The target was a beta/gamma crystallin 'Greek key' domain-containing protein from Streptomyces.

Target sequence: MKNLRKALAVAVAAAALCTTFATPAHAGRGSFAYRVDGWFEVFEIHDPEDGRCYNTLLGEAHGPANHTDRVAVLHRGTDCHDGAIVTFVEPGQWAPDHFGSVRFLVR

Starting nanobody, numbered sequentially along the chain: QVQLVESGGGLVQAGGSLRLSCAASGITSSIISMAWYRQDPGKQRALVARILDNGIIKYDDSVKGRFTISRDNAKNTVHLQMNSLKPEDTAVYYCNAVDKRDWEAYWGQGTQVTVSS

Structure prediction before any mutation:
Amino acid sequence: MKNLRKALAVAVAAAALCTTFATPAHAGRGSFAYRVDGWFEVFEIHDPEDGRCYNTLLGEAHGPANHTDRVAVLHRGTDCHDGAIVTFVEPGQWAPDHFGSVRFLVR
Amino acid sequence: QVQLVESGGGLVQAGGSLRLSCAASGITSSIISMAWYRQDPGKQRALVARILDNGIIKYDDSVKGRFTISRDNAKNTVHLQMNSLKPEDTAVYYCNAVDKRDWEAYWGQGTQVTVSS
Repeated sequence: MKNLRKALAVAVAAAALCTTFATPAHAGRGSFAYRVDGWFEVFEIHDPEDGRCYNTLLGEAHGPANHTDRVAVLHRGTDCHDGAIVTFVEPGQWAPDHFGSVRFLVR
Repeated sequence: QVQLVESGGGLVQAGGSLRLSCAASGITSSIISMAWYRQDPGKQRALVARILDNGIIKYDDSVKGRFTISRDNAKNTVHLQMNSLKPEDTAVYYCNAVDKRDWEAYWGQGTQVTVSS
């Protein structure tokens, strides 16, 4: 009886925490997909937080497809350095470019 | 921190030309991108042309060869030369800038372009 009630309370608390943190107020919707040289898998960033820098695996990504509602900014190398912008990828578009990191514009 | 003012829109016959201008004011030293977007009724804004501070330019395929984007860095002004205009170019055109300090997109109020057949 007590263990079952504790288990139910934990499940309810976990569900409540998930719903309270499901979406930041300033985040995109959708997925940003890319490939990494030497890998067969497609990698995805879901519901990206505005302005946040996302590093790809070893800085060797290419061919991003932007299925989010945000403009994506591609950078060469990691950590989205200011001088390393490759291109912008509009919602619904893709690019042939290689990149190491990506951020998504605020708004 | 960045304010954008468009000018140069109007009514023109098909085959004609217009030159849109957008002047940026405020703190403009960190603008890394200026662009023109268009908006059709009931649709989201769509990129027409973008120019980066490193000189990279991108056009939407529908305007390549007809439109030219340019930037006067001394005046923080971007221009869109629109040649061989078609009725389907009719839209509200918005100036856009991206500031690397906050990675926020700034928008002008828009200017109407109407191309009559």

Every structure and every effect on binding described here came from computation, not from experiment.

The first design was R50V+D102W+E104Y. The binder's R50, in CDR2, lay against target F88 and formed a salt bridge with target E90. In CDR3, D102 grazed target V106 and E104 packed against it. Predicted binding showed a large loss relative to the starting nanobody, which remained the incumbent. No reliable pose emerged. Losing the salt bridge was a plausible cause, though the three swaps could not be separated.

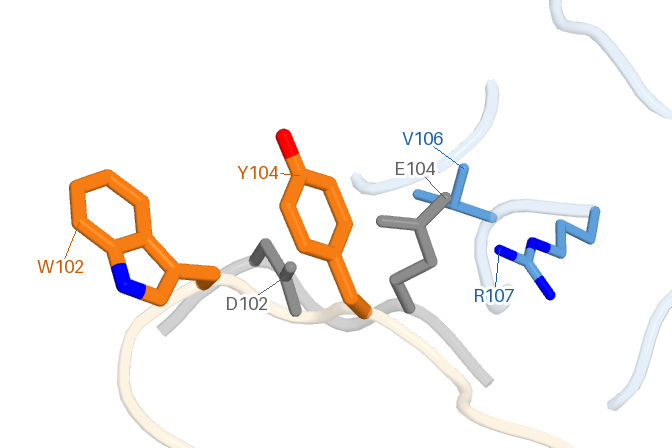
E104Y and D102W near target V106 and R107, overlaid on the earlier pose, with old side chains gray, new ones orange and target residues blue. Dashes in these pictures mark polar contacts in a single prediction; the text follows the consensus of the predictions, so the two can differ.

D102Y changed only the aspartate that brushed target V106. Against the incumbent, the predicted advantage went to the incumbent. The tyrosine made no lasting contact with the target, so its larger surface apparently bought nothing.

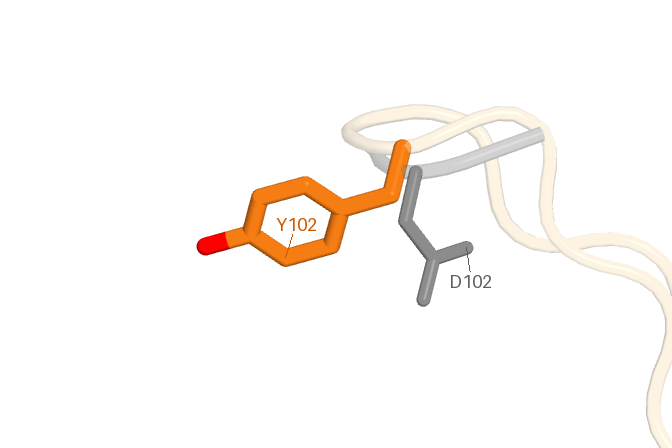
D102Y, with no target residue close enough to draw.

R50T+N54Q+D102N replaced the arginine paired with target E90, a CDR2 asparagine that skimmed target I85, and the aspartate beside target V106. Modelled binding deteriorated sharply, and the complex could not be placed with confidence. Threonine is short and neutral, so it could not have replaced the arginine's charge pairing.

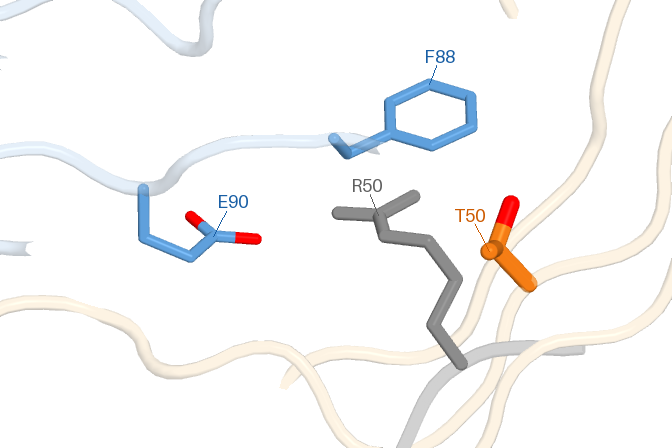
R50T with target F88 and E90.

I56R+D102Y+A105E changed three marginal contacts: I56 in CDR2 grazed target V86, D102 grazed target V106, and A105 in CDR3 grazed target V106 and R107. The result was a predicted gain, and all three swaps entered the incumbent. R56 hydrogen-bonded to the backbone of target I85 and V86, a job that suits arginine's long reach and polar tip. E105 packed against target L105 and made a backbone-to-backbone hydrogen bond with target V106, while Y102 remained peripheral. Since D102Y alone had hurt, the other two swaps were the likelier contributors, but neither was isolated.

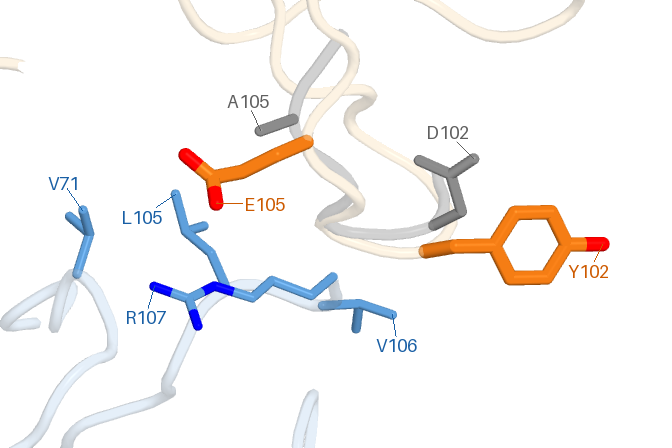
A105E and D102Y with target V71, L105, V106 and R107.

L52R+Y102G+W103D altered a CDR2 leucine resting on target F88, the peripheral tyrosine, and a CDR3 tryptophan. That W103 nestled against target V73, H75, I85, R103 and L105 and shared a backbone hydrogen bond with target V106. The prediction favored the incumbent by a wide margin, and the variant had no dependable pose. Putting charges where two hydrophobic side chains had packed probably cost a great deal, especially with a small aspartate standing in for an indole ring.

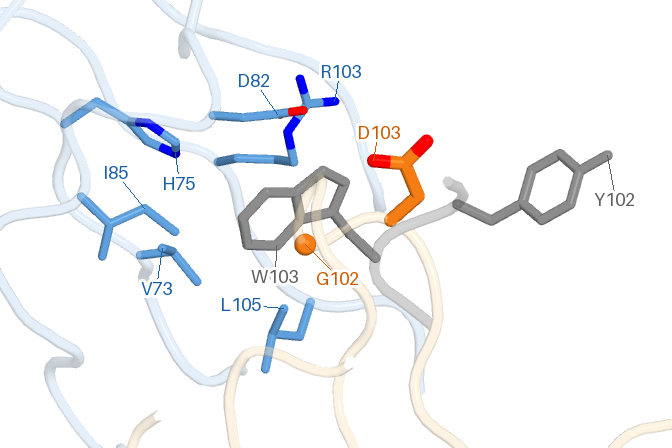
W103D and Y102G with target V73, H75, D82, I85, R103 and L105.

L52F+Y102N swapped the leucine on target F88 and the tyrosine at the edge of target V106. Computed binding deteriorated versus the incumbent. F52 still packed on target F88 and N102 still brushed target V106, so the contacts did not explain the drop.

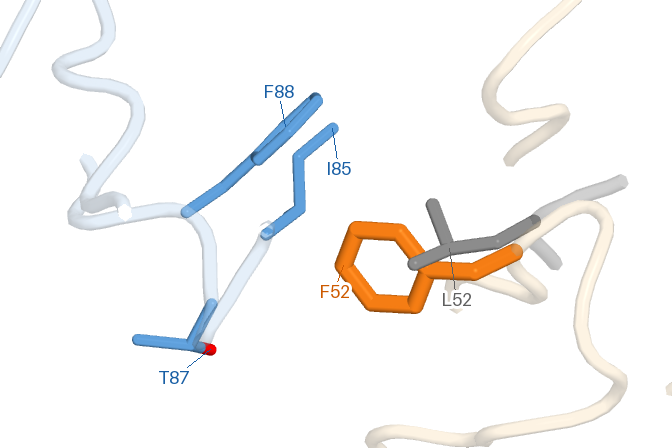
L52F with target I85, T87 and F88.

R50F+L52T+V98W changed two binder residues lying on target F88, including the salt-bridging arginine, plus a CDR3 valine that touched target L105. The predicted result was a heavy loss, with no trustworthy pose. Phenylalanine could not pair with target E90, threonine offered less hydrophobic surface than leucine, and tryptophan may have been too bulky at 98. Any of these could have contributed.

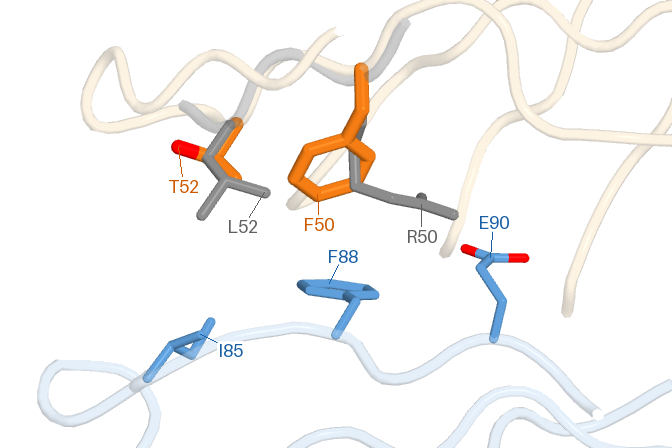
R50F and L52T near target I85, F88 and E90, overlaid on the earlier pose.

N54D changed a CDR2 asparagine that by then had no stable contact with the target. The predicted advantage went to the variant, which became the incumbent. D54 made no stable contact either. An effect on loop shape or longer-range electrostatics was possible, but the contacts offered no explanation.

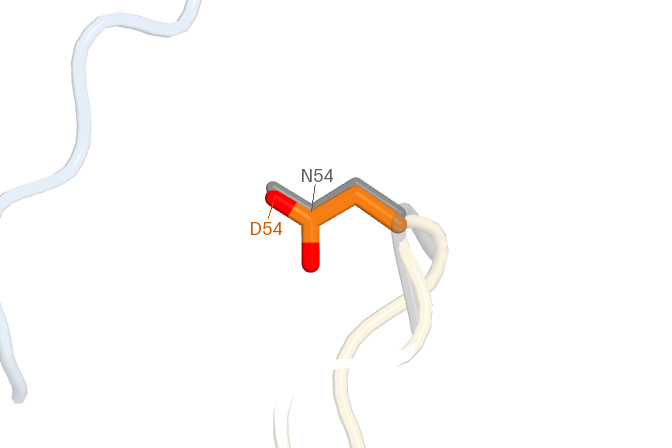
N54D, with no target residue within drawing range.

R50W+W103I+E105F replaced the arginine on target F88 and E90, the tryptophan on the patch around target V73, and the glutamate against target L105. Expected binding fell steeply, and no convincing pose was found. All three new side chains were hydrophobic, but that apparently could not make up for losing a charge pair and a broad, flat ring.

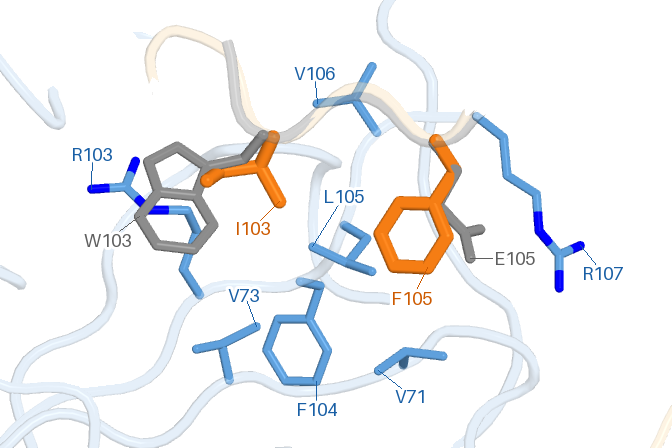
W103I and E105F near target V71, V73 and R103 through R107, overlaid on the earlier pose.

Y102H+E104M+E105L changed the CDR3 stretch running along target L105 and V106, where Y102 made glancing contact and both glutamates packed. The modelled outcome was a large loss relative to the incumbent. M104 and L105 of the binder kept their predecessors' contacts, while H102 had no steady one. The unchanged W103 lost its backbone hydrogen bond to target V106 and instead packed against and hydrogen-bonded to target D82. This suggested that the loop had shifted, and that the new contact was a poor trade for the backbone pairing.

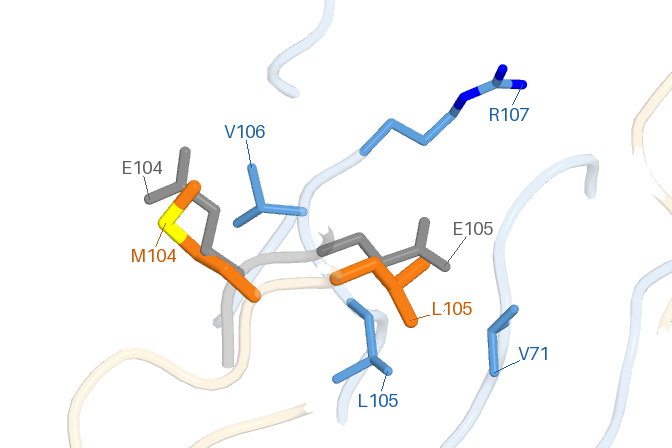
E105L and E104M with target V71, L105, V106 and R107.

S33P swapped a CDR1 serine that sat against target F88. In the prediction, the incumbent came out far ahead. P33 still touched target F88, so the contacts did not account for the loss. Proline lacks a backbone NH and restricts backbone angles, which may have strained the end of CDR1.

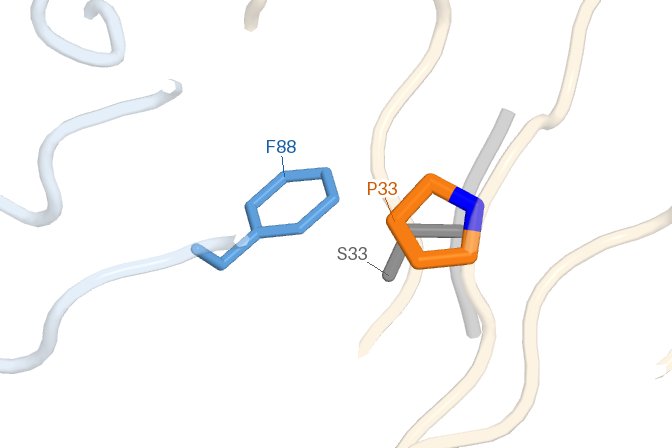
S33P with target F88.

V98G+Y102R replaced the valine on target L105 and the tyrosine skimming target V106. Predicted binding deteriorated badly, leaving no reliable pose. Glycine would have removed hydrophobic packing and may have loosened the base of CDR3, although the arginine could also have been responsible.

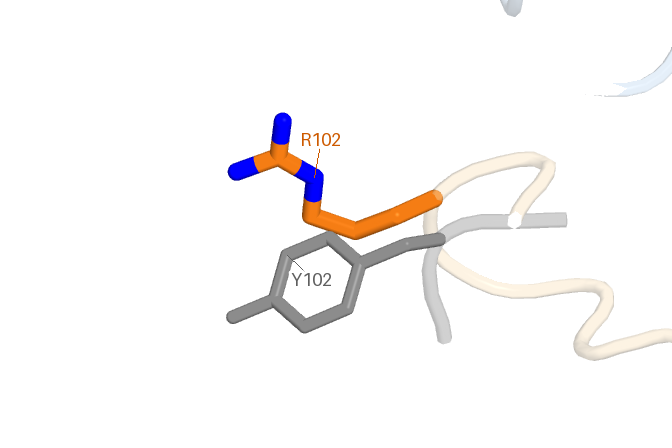
Y102R overlaid on the earlier pose, with no target residue near enough to show.

R50P+L52T+R56G changed the CDR2 residues that engaged target E90, F88 and the backbone of I85 and V86. The computed result was a large loss, and the binder's placement was uncertain. The design gave up both arginines and put a proline into a strand, so several causes were plausible.

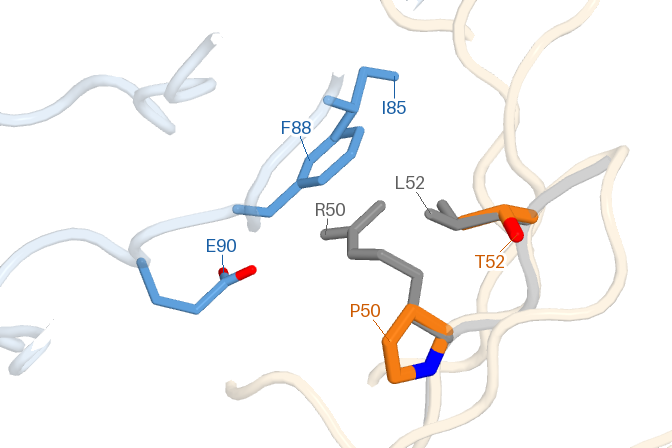
R50P and L52T near target I85, F88 and E90, overlaid on the earlier pose.

R50Y changed only the arginine that lay on target F88 and paired with target E90. The predicted advantage went overwhelmingly to the incumbent, and the variant had no credible pose. Here the loss belonged to position 50 alone. Tyrosine can pack against an aromatic ring and donate a hydrogen bond, but it has no positive charge. The salt bridge therefore looked essential, consistent with every earlier replacement of R50.

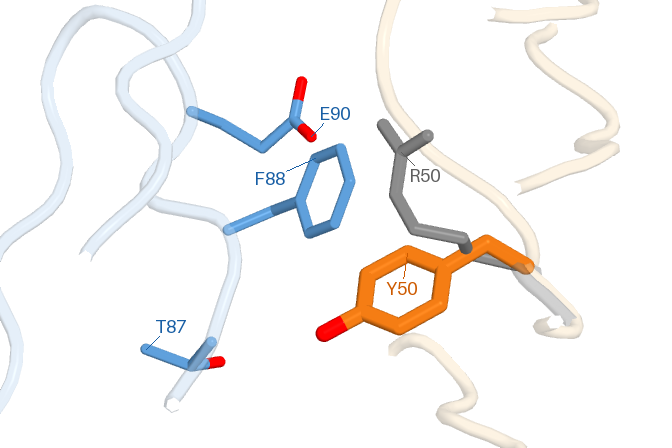
R50Y near target T87, F88 and E90, overlaid on the earlier pose.

E104W swapped the glutamate packed against target V106. Modelled binding declined versus the incumbent. W104 packed on the same valine and found no additional partner. The contacts left the decline unexplained, but extra bulk brought no predicted benefit.

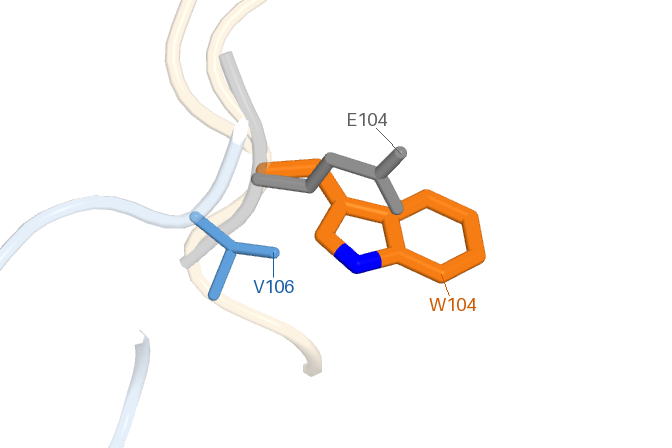
E104W with target V106.

I31L+K100S changed a CDR1 isoleucine and a CDR3 lysine, neither in steady contact with the target, although K100 had touched target D82 in the starting design. The result was a predicted gain, and both swaps were carried into the incumbent. L31 stayed clear of the target and S100 only brushed target D82. So light a contact hardly explained the gain, and neither swap could be credited alone.

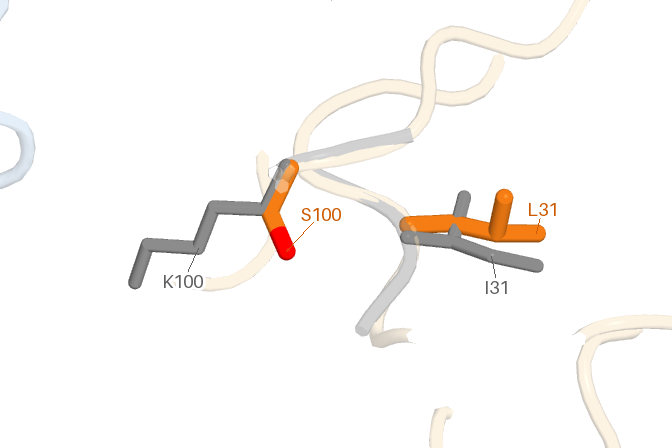
K100S and I31L, with no target residue close enough to draw.

R50Y+W103V+E105S replaced the partner of target E90, the tryptophan spanning target V73 and its neighbors, and the glutamate on target L105. The prediction strongly favored the incumbent, and no pose was dependable. R50Y had done this by itself, so the design said little about the other two swaps.

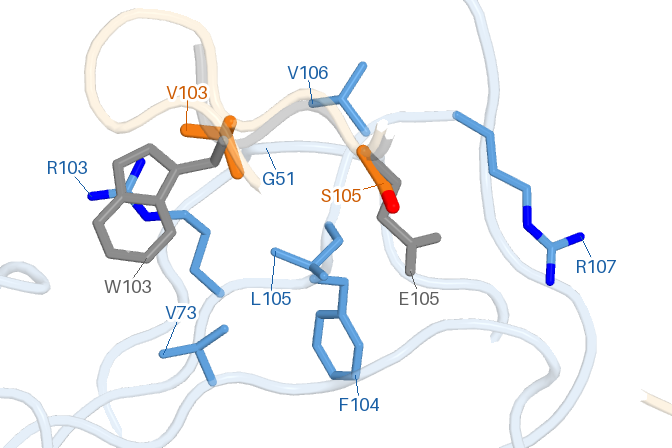
W103V and E105S near target G51, V73 and R103 through R107, overlaid on the earlier pose.

I57A trimmed a CDR2 isoleucine with no lasting target contact. Predicted binding held about steady, and the incumbent was kept. A57 also stayed off the target. Nearby, the binder's K58 gained a hydrogen bond to target T87, and R56 no longer sat close to the like-charged target R76. Both changes looked favorable, yet they brought no clear net gain.

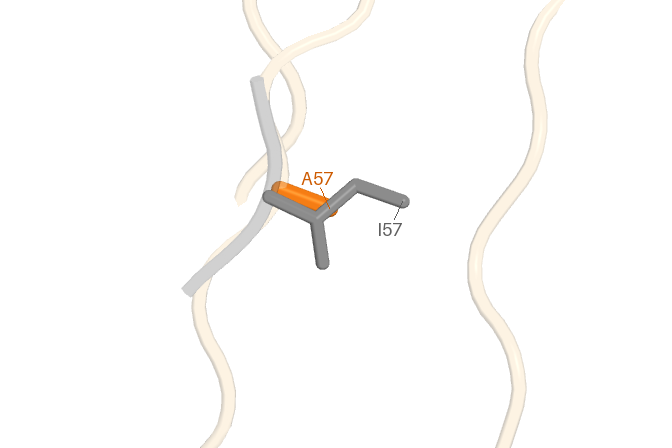
I57A, with no target residue within drawing range.

K58M+V98W changed a CDR2 lysine that grazed target F88 and the valine on target L105. The computed result was a large loss, without a reliable pose. Crowding by tryptophan was a reasonable guess. Together with the design containing V98G, it hinted that position 98 needed a modest hydrophobic side chain, though that position was never changed alone.

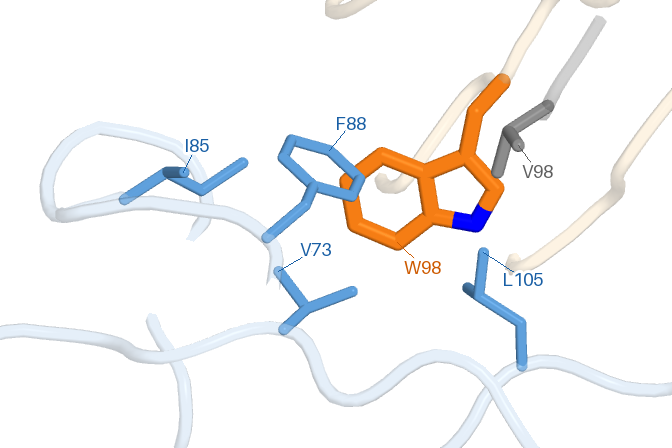
V98W with target V73, I85, F88 and L105.

The best design overall was I31L+N54D+I56R+K100S+D102Y+A105E. It had a confidently modelled interface and was predicted to bind far better than the starting nanobody.

Final sequence: QVQLVESGGGLVQAGGSLRLSCAASGITSSLISMAWYRQDPGKQRALVARILDDGRIKYDDSVKGRFTISRDNAKNTVHLQMNSLKPEDTAVYYCNAVDSRYWEEYWGQGTQVTVSS

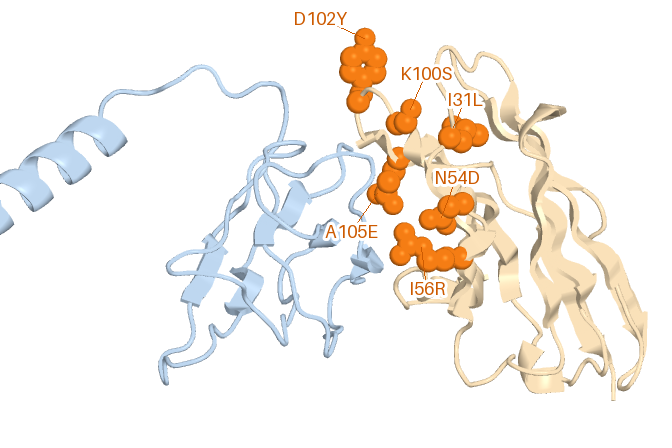
The whole final complex, with the target pale blue, the binder pale orange and side chains that differ from the start as orange spheres.

For this target, the predictions favored a positive side chain at binder position 50, with arginine pairing with target E90 while lying across target F88. Framework residues Y37 and L47 also packed on target E90, with Y37 adding a hydrogen bond. The binder's S33 and L52 covered target F88, and I32 rested on target I85. Arginine at 56 reached the backbone of target I85 and V86, despite the nearby positive charge of target R76.

In CDR3, the predictions favored a large aromatic at 103 to cover target V73, H75, I85, R103 and L105, and a compact hydrophobic residue at 98 against target L105, though both inferences came from combined swaps. Glutamates at 104 and 105 were preferred, in a loop that let binder residues 103 and 105 both hydrogen-bond to the backbone of target V106. Aspartate at 54 and the L31/S100 pair helped in the models for reasons the contacts did not reveal.

The predictions argued against a neutral residue at 50, proline at 33 and tryptophan at 104. More tentatively, they argued against shrinking W103, replacing L52, changing the size of V98 drastically, or trading both CDR3 glutamates for hydrophobic side chains.